Reading a minibinder interface on a bacterial NUDIX protein

The binder covers a mixed surface on a bacterial NUDIX domain-containing protein: a strand and loop rich in aromatic rings, a stretch leading into a short helix, and nearby basic side chains. The design is a 92-residue helical minibinder.

Target: MNQKKLSSGIAILYWDVKNSEYLYLLLKAYQYWDFPKGMVEKNETPLQAAKREVQEETAIEELDFRWGEIYKETGPYRAGKVARYYIAQVNSCDVSLLANPETGKPEHQDYKWFRFGEANSIVSPRVKSVLLWVNSIVSQPQDNS

Starting binder: RRRRRNLDGLDEDEYEFMEEKGDDMILYAKQQGVDEISDKNFDKLLKLFIKAHKKYVKENKGKIFNFAKFYEFFRRYFEEHGGELEDDDDDD

The two are predicted to dock like this:
Amino acid sequence: MNQKKLSSGIAILYWDVKNSEYLYLLLKAYQYWDFPKGMVEKNETPLQAAKREVQEETAIEELDFRWGEIYKETGPYRAGKVARYYIAQVNSCDVSLLANPETGKPEHQDYKWFRFGEANSIVSPRVKSVLLWVNSIVSQPQDNS
Amino acid sequence: RRRRRNLDGLDEDEYEFMEEKGDDMILYAKQQGVDEISDKNFDKLLKLFIKAHKKYVKENKGKIFNFAKFYEFFRRYFEEHGGELEDDDDDD
């Protein structure tokens, strides 16, 4: 039984050179905005699941884990589910909301690249805790030797 | 995966999604010190949550969904329609 209790995703960032700030990719499902994520399946690690879900939901494949493969978890929730979020940067804002082959429709109805303050003002408490954590990491002076 | 009737007009995927957001609402209410919005009768709470969510979305078309504003709406909606939790609030 492969981790029915764990959902895994990635807080995806884009560096907006014009405004010298990170933008956060959020996807819209049923009006709620969250980072891309999905259930960990059999025979994959949580990071593999996170990358797969990102590719399936956004078509993004090139992820730069420049802050490491660190993560934050939220939950557990009522059903014992836990959500895990990694951090990665992308070099392009290109997103395609791909159709789910089983339903013929995208999992999400919209996407947007949010400034931190925009995202922080609208998201649910679980997403806000992740957003604050990510922001605390990416706002620090980085030694990218 | 599909759930039959009693999905309040939602398909199985949306219903499962709303279960997770109902959990978020309970957690948030607890963080705000509000005990009446709890998991004591989760099925009843979830039905009320789904109805409130539909009403809120309809009344706020064109706006980016804001969880904190929805929470305040839900508190009022719950007070108006949520006798189920008040019926259960006298025990632990």

All structures and binding outcomes here come from a prediction model, not from measurement. Each variant is built from and compared with the reference, the best design so far, and its replacements carry forward only if it takes over that role. Replaced residues always belong to the binder.

1. What does D11S/F17V do? Asp11 grazes target Tyr30, while Phe17 lies against target Ala29, Tyr30 and Tyr32. Result: The variant outperforms the start in silico and becomes the reference. Ser11 has no steady contact and Val17 only brushes Tyr32, but binder Leu10 and Met18 now reach Tyr30. A smaller side chain may let the first helix settle differently, though neither replacement is tested alone.

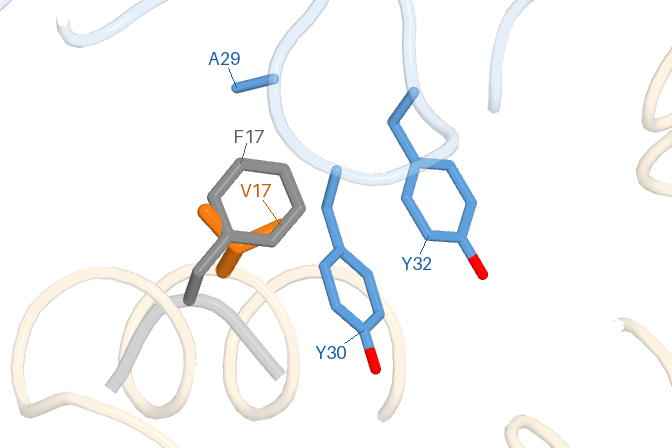
F17V beside target Ala29, Tyr30 and Tyr32, with the old side chain gray, the new one orange and target residues blue. Here and below, any dashes link polar atoms that lie close in one sampled model; some don't hold up in repeat predictions, and the text doesn't count them.

2. How does D24H fare? Asp24 hydrogen-bonds to target Ser124 and forms a salt bridge with target Arg126. Result: Binding is predicted to weaken sharply. The model cannot place the binder with confidence, probably because histidine lacks the negative charge that pairs with the arginine.

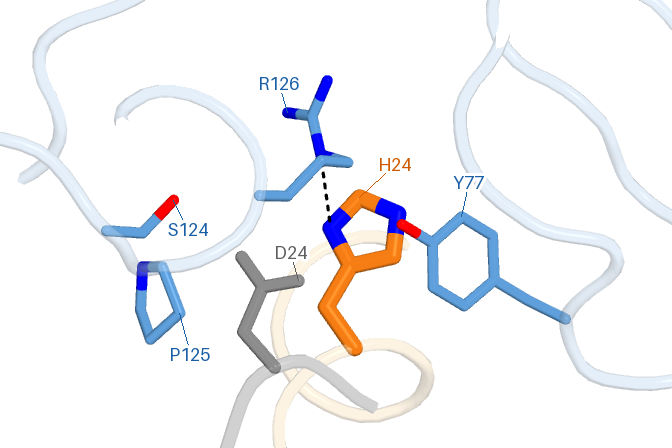
D24H with target Tyr77, Ser124, Pro125 and Arg126.

3. What about R2Y/D24Y? Arg2 has no lasting target contact, and Asp24 holds target Ser124 and Arg126. Result: By the model, this variant is far less likely to bind. No reliable pose emerges. Given the histidine result, losing the carboxylate is the likelier cause.

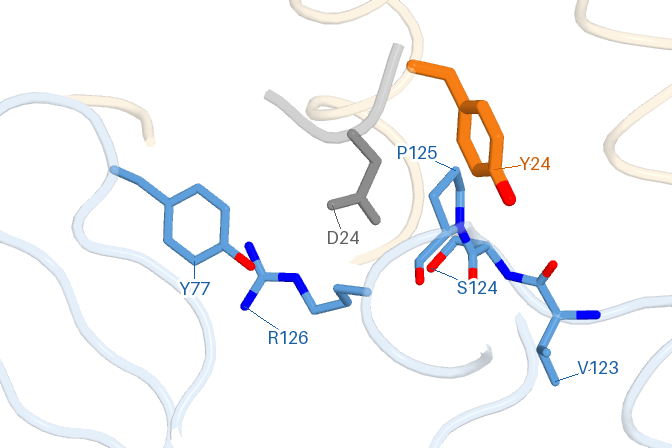
D24Y laid onto the earlier design's pose, with target Tyr77, Ser124 and Arg126.

4. What follows from V17Y/E19Y/F65S? Val17 and Glu19 lightly touch target Tyr32 and Arg78, respectively, and Phe65 rests on target Gln31 and Tyr32. Result: It underperforms badly in silico. The binder's placement is uncertain. Serine may leave a gap where a ring sat, or the tyrosines may crowd the interface.

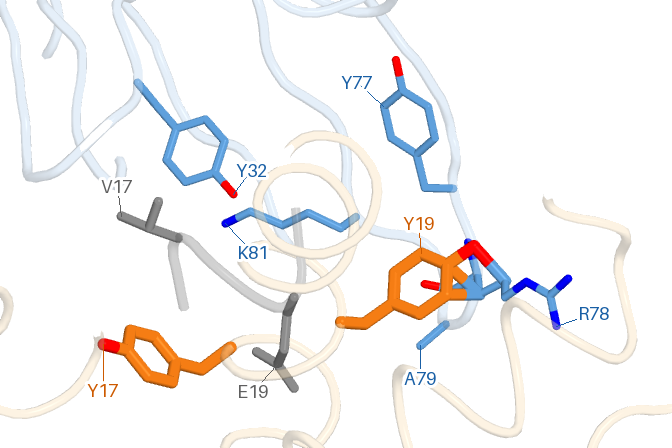
E19Y and V17Y near target Tyr32, Tyr77, Arg78 and Lys81.

5. What does M18Q change? Met18 lies against target Tyr30 and Tyr32. Result: The replacement is predicted to strengthen binding and joins the reference. Gln18 both packs against Tyr32 and hydrogen-bonds to it. Binder Val17 now meets both tyrosines, and binder Lys21 gains a salt bridge to target Asp34. An amide, similar in reach to methionine, plausibly suits the partly polar tyrosine better.

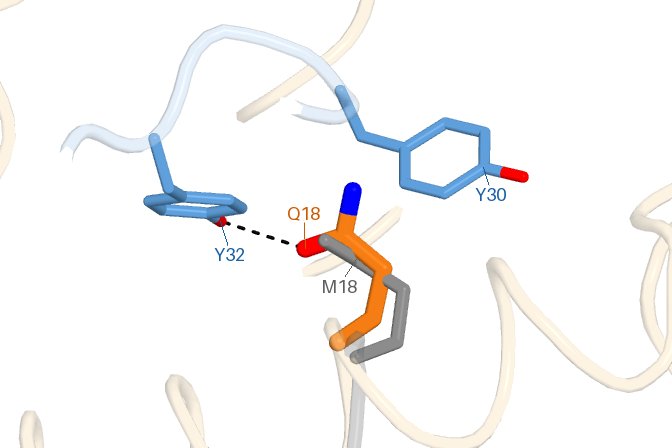
M18Q beside target Tyr30 and Tyr32.

6. How does D23L/V57Q/F67Y compare? Asp23 touches target Tyr77, and Val57 touches target Gln31. Phe67 sits against target Tyr32 and Val123 through Pro125, with a backbone hydrogen bond to target Ile122. Result: The model rates it less likely to bind. Leu23 contacts target Arg78, while Gln57 and Tyr67 keep the old partners. Removing an acid near basic residues or burying a hydroxyl could be costly, but the contacts do not decide it.

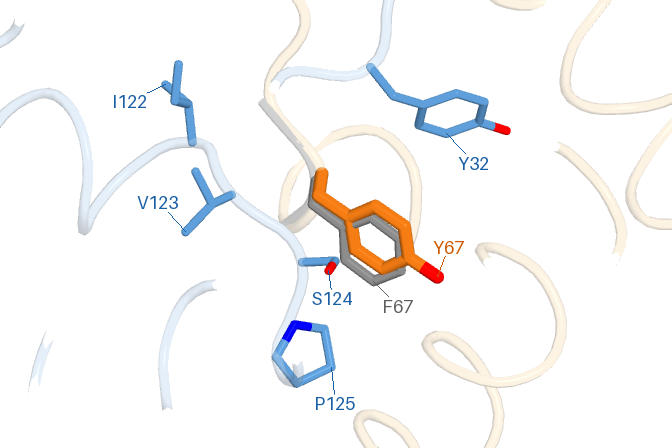
F67Y among target Tyr32, Ile122, Val123, Ser124 and Pro125.

7. What happens with D13S? Asp13 sits near target Glu107, a like charge. Result: The variant falls far below the reference in silico. Ser13 hydrogen-bonds to Glu107, but the pose shifts: binder Gln18 leaves target Tyr32, and binder Lys21 loses target Asp34. Relieving a local repulsion seems to draw the binder away from more valuable contacts.

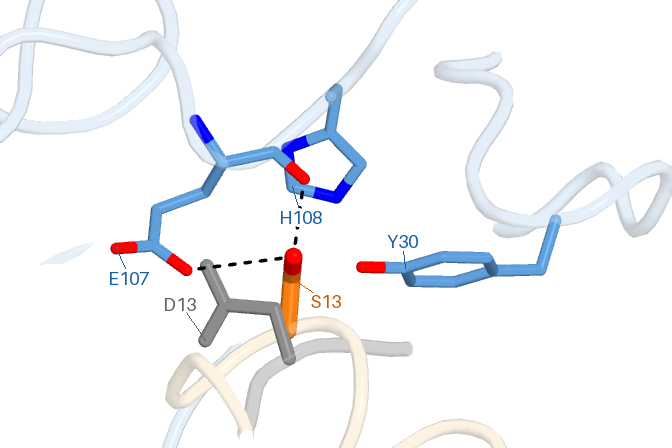
D13S with target Tyr30, Glu107 and His108, the old binder laid onto the new pose.

8. What does F49Q/I64L/N66I do? Phe49 skims target Tyr32, and Ile64 contacts target Trp33 and Ile122. Asn66 touches Ile122 and hydrogen-bonds to the backbone of target Ser121. Result: This variant is more likely to bind, by the model, and is the new reference. Gln49 remains peripheral, Leu64 keeps both partners, and Ile66 lies against Ile122. Binder His53 gains contact with target Gln31 but loses a hydrogen bond to Tyr32, which binder Phe70 now touches. Better nonpolar fit around Ile122 may contribute, although credit cannot be assigned to one replacement.

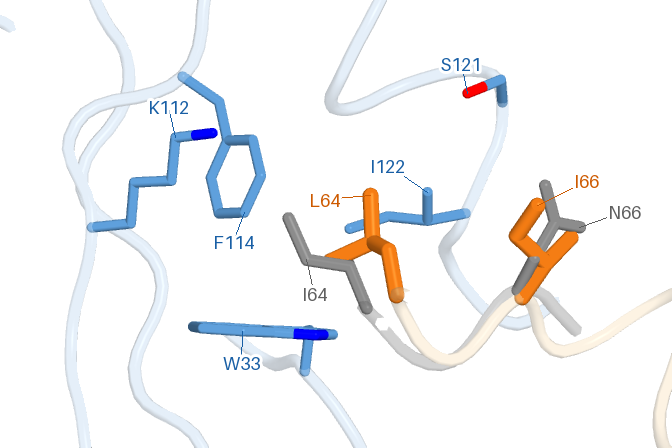
I64L and N66I near target Trp33, Ser121 and Ile122.

9. How does L27M/Y28M fare? Leu27 and Tyr28 both rest on target Pro125. Result: Predicted binding is essentially unchanged, so the reference stays. Both methionines touch Pro125, and Met27 also reaches target Arg126. The proline apparently accepts different nonpolar coverings.

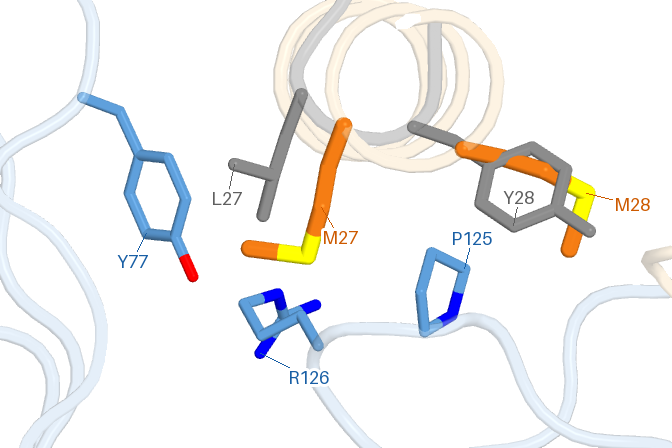
L27M and Y28M with target Tyr77, Pro125 and Arg126.

10. What about D23Q/D39F? Asp23 now touches target Tyr77 and forms salt bridges with target Arg78 and Lys81. Asp39 also contacts Arg78. Result: The variant performs about equally in silico and is not kept. Gln23 only grazes its partners, Phe39 lies on Arg78, and binder Glu19 pairs with Lys81. These contacts may offset the lost bridges.

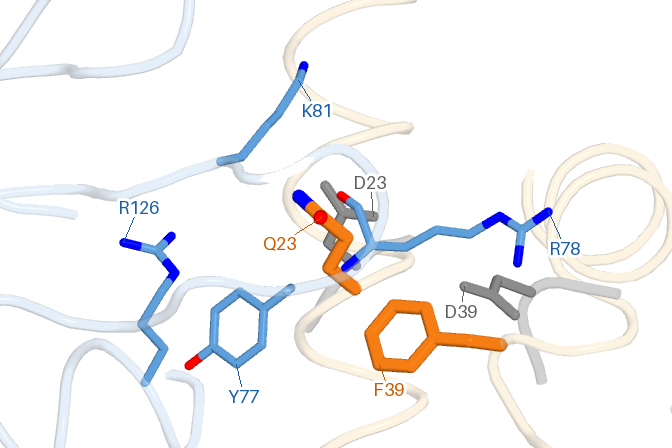
D23Q and D39F near target Tyr77, Arg78 and Lys81.

11. What follows from L64V/F70V? Leu64 lies against target Trp33 and Ile122, and Phe70 against target Tyr32. Result: The pair is predicted to weaken binding greatly. The model finds no dependable pose. The shorter valines may fail to reach the target or leave the binder's own core underfilled.

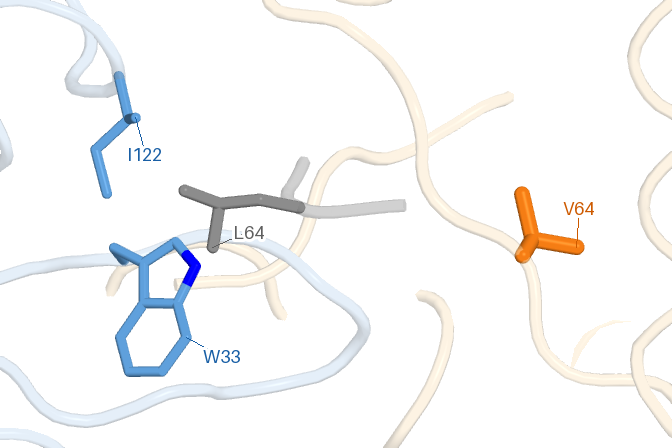
L64V laid onto the earlier design's pose, with target Trp33 and Ile122.

12. What does Q18M do in this background? Gln18 packs against and hydrogen-bonds to target Tyr32. Result: Restoring methionine makes the design less likely to bind, by the model. Met18 finds no steady partner, and binder Phe70 loses Tyr32. With variant 5, this supports a role for the amide's hydrogen bond.

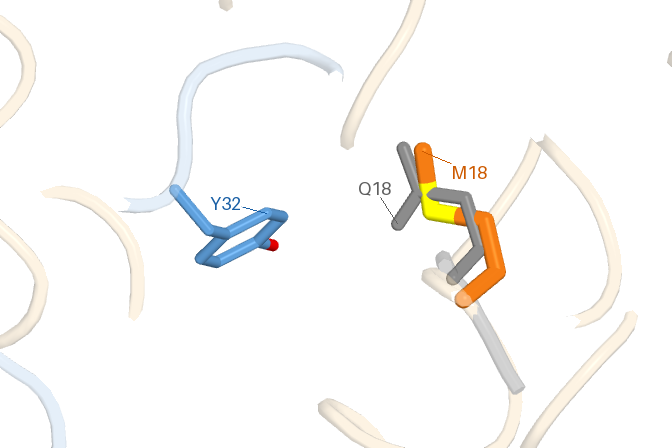
Q18M beside target Tyr32.

13. How does I66L compare? Ile66 rests on target Ile122. Result: Predicted binding holds level, and Ile66 stays. Leucine makes the same contact, suggesting that the exact branching matters little here.

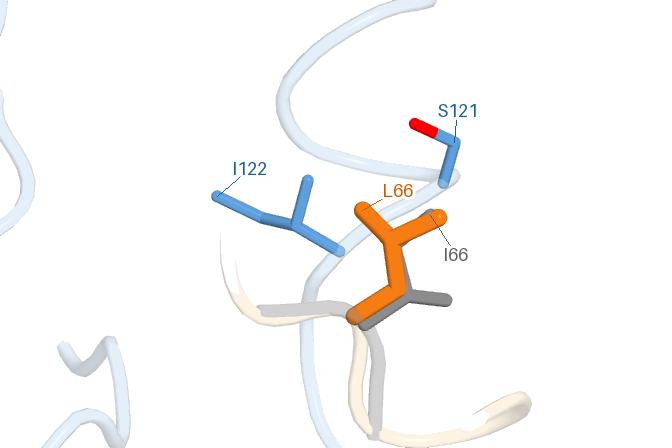
I66L beside target Ser121 and Ile122.

14. What happens with D13T/E14M/Q18W? Asp13 brushes target Tyr30 and Thr103, Glu14 lies on Tyr30, and Gln18 hydrogen-bonds to target Tyr32. Result: In silico, it underperforms by a wide margin. Thr13 has no steady contact, Met14 keeps Tyr30, and Trp18 touches both tyrosines without the hydrogen bond. Binder Lys21 and Leu64 lose target Asp34 and Trp33, respectively. Tryptophan's bulk may disturb the seating, but replacing Asp13 is also suspect.

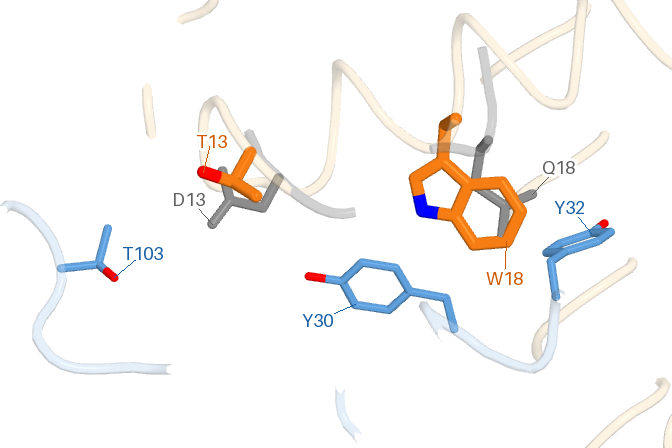
Q18W and D13T with target Tyr30, Tyr32 and Thr103.

15. What does E20Y change? Glu20 forms a salt bridge with target Lys37, contacts target Arg126 through packing and a backbone hydrogen bond, and lies near acidic target Asp34. Result: A large loss of binding is predicted. Tyr20 and binder Asp24 now engage target Tyr32, while binder Gln18 loses it and binder Lys21 loses Asp34. The bridge to Lys37 probably helps keep this helix in position.

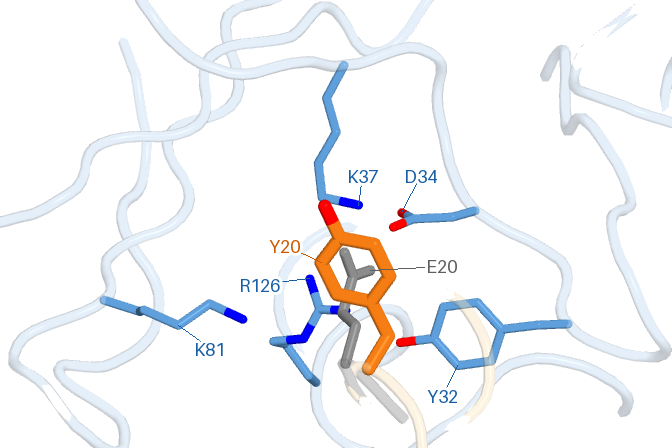
E20Y among target Tyr32, Asp34, Lys37 and Arg126.

16. How does V17P/D23E/I66N fare? Val17 touches target Tyr30 and Tyr32, Asp23 pairs with target Arg78 and Lys81, and Ile66 meets target Ile122. Result: The model finds it much less likely to bind. No trustworthy pose appears. Proline may disrupt the first helix, and asparagine gives up nonpolar surface, but their effects cannot be separated from that of Glu23.

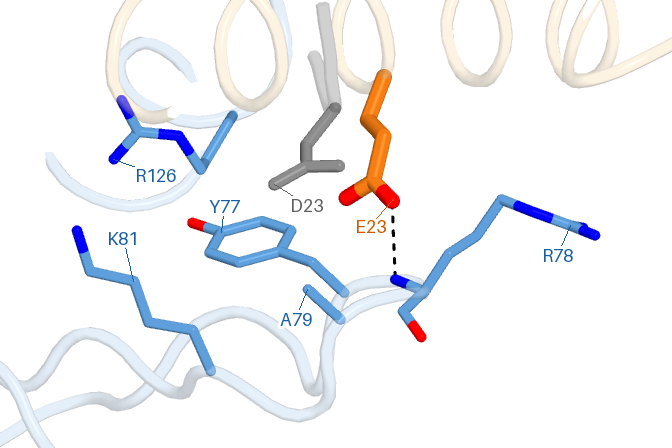
D23E near target Tyr77, Arg78 and Lys81.

17. What about D13I/H53F/F65L? Asp13 grazes target Tyr30 and Thr103. His53 hydrogen-bonds to the Tyr30 backbone and, like Phe65, contacts target Gln31 and Tyr32. Result: This variant underperforms severely in silico. Its pose is unresolved. Phenylalanine cannot make histidine's hydrogen bond and leucine lacks a ring, so either change, or the loss of Asp13, could be responsible.

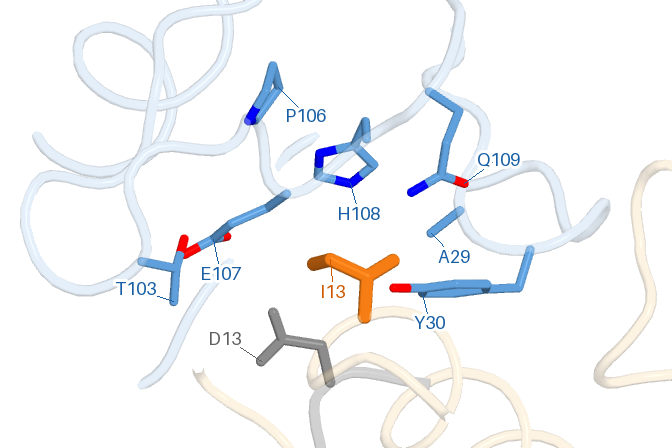
D13I laid onto the earlier design's pose, near target Tyr30, Thr103 and Glu107.

The best design overall is variant 8, carrying D11S/F17V/M18Q/F49Q/I64L/N66I. By the model, it is far more likely to bind than the start, and its interface is confidently predicted.

Final binder: RRRRRNLDGLSEDEYEVQEEKGDDMILYAKQQGVDEISDKNFDKLLKLQIKAHKKYVKENKGKLFIFAKFYEFFRRYFEEHGGELEDDDDDD

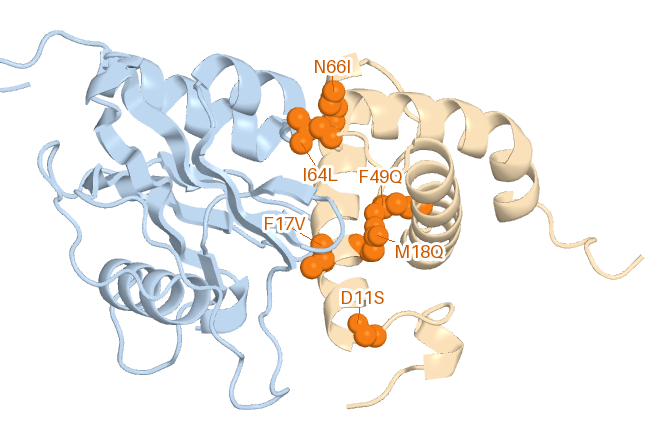
The final complex, with the target pale blue, the binder pale orange and side chains that differ from the start as orange spheres.

The predictions favor a binder that surrounds target Tyr32, with a hydrogen-bonding glutamine at binder position 18 and packing from Val17, His53, Phe65, Phe67 and Phe70. They favor acids at binder positions 20 and 24, facing target Lys37 and Arg126, alongside the bridge from binder Lys21 to target Asp34. Target Trp33 and Ile122 appear to suit leucine at binder position 64, with isoleucine or leucine at 66. Binder positions 27 and 28 accept methionine over target Pro125, and the salt bridges of binder Asp23 seem replaceable in at least one combination.

The predictions argue against aromatic replacements at binder positions 20 and 24, methionine at 18, and replacing binder Asp13, despite its sparse contacts. Shrinking binder positions 64, 65 or 70 and putting proline in the first helix also look risky, though these appear only in combined replacements.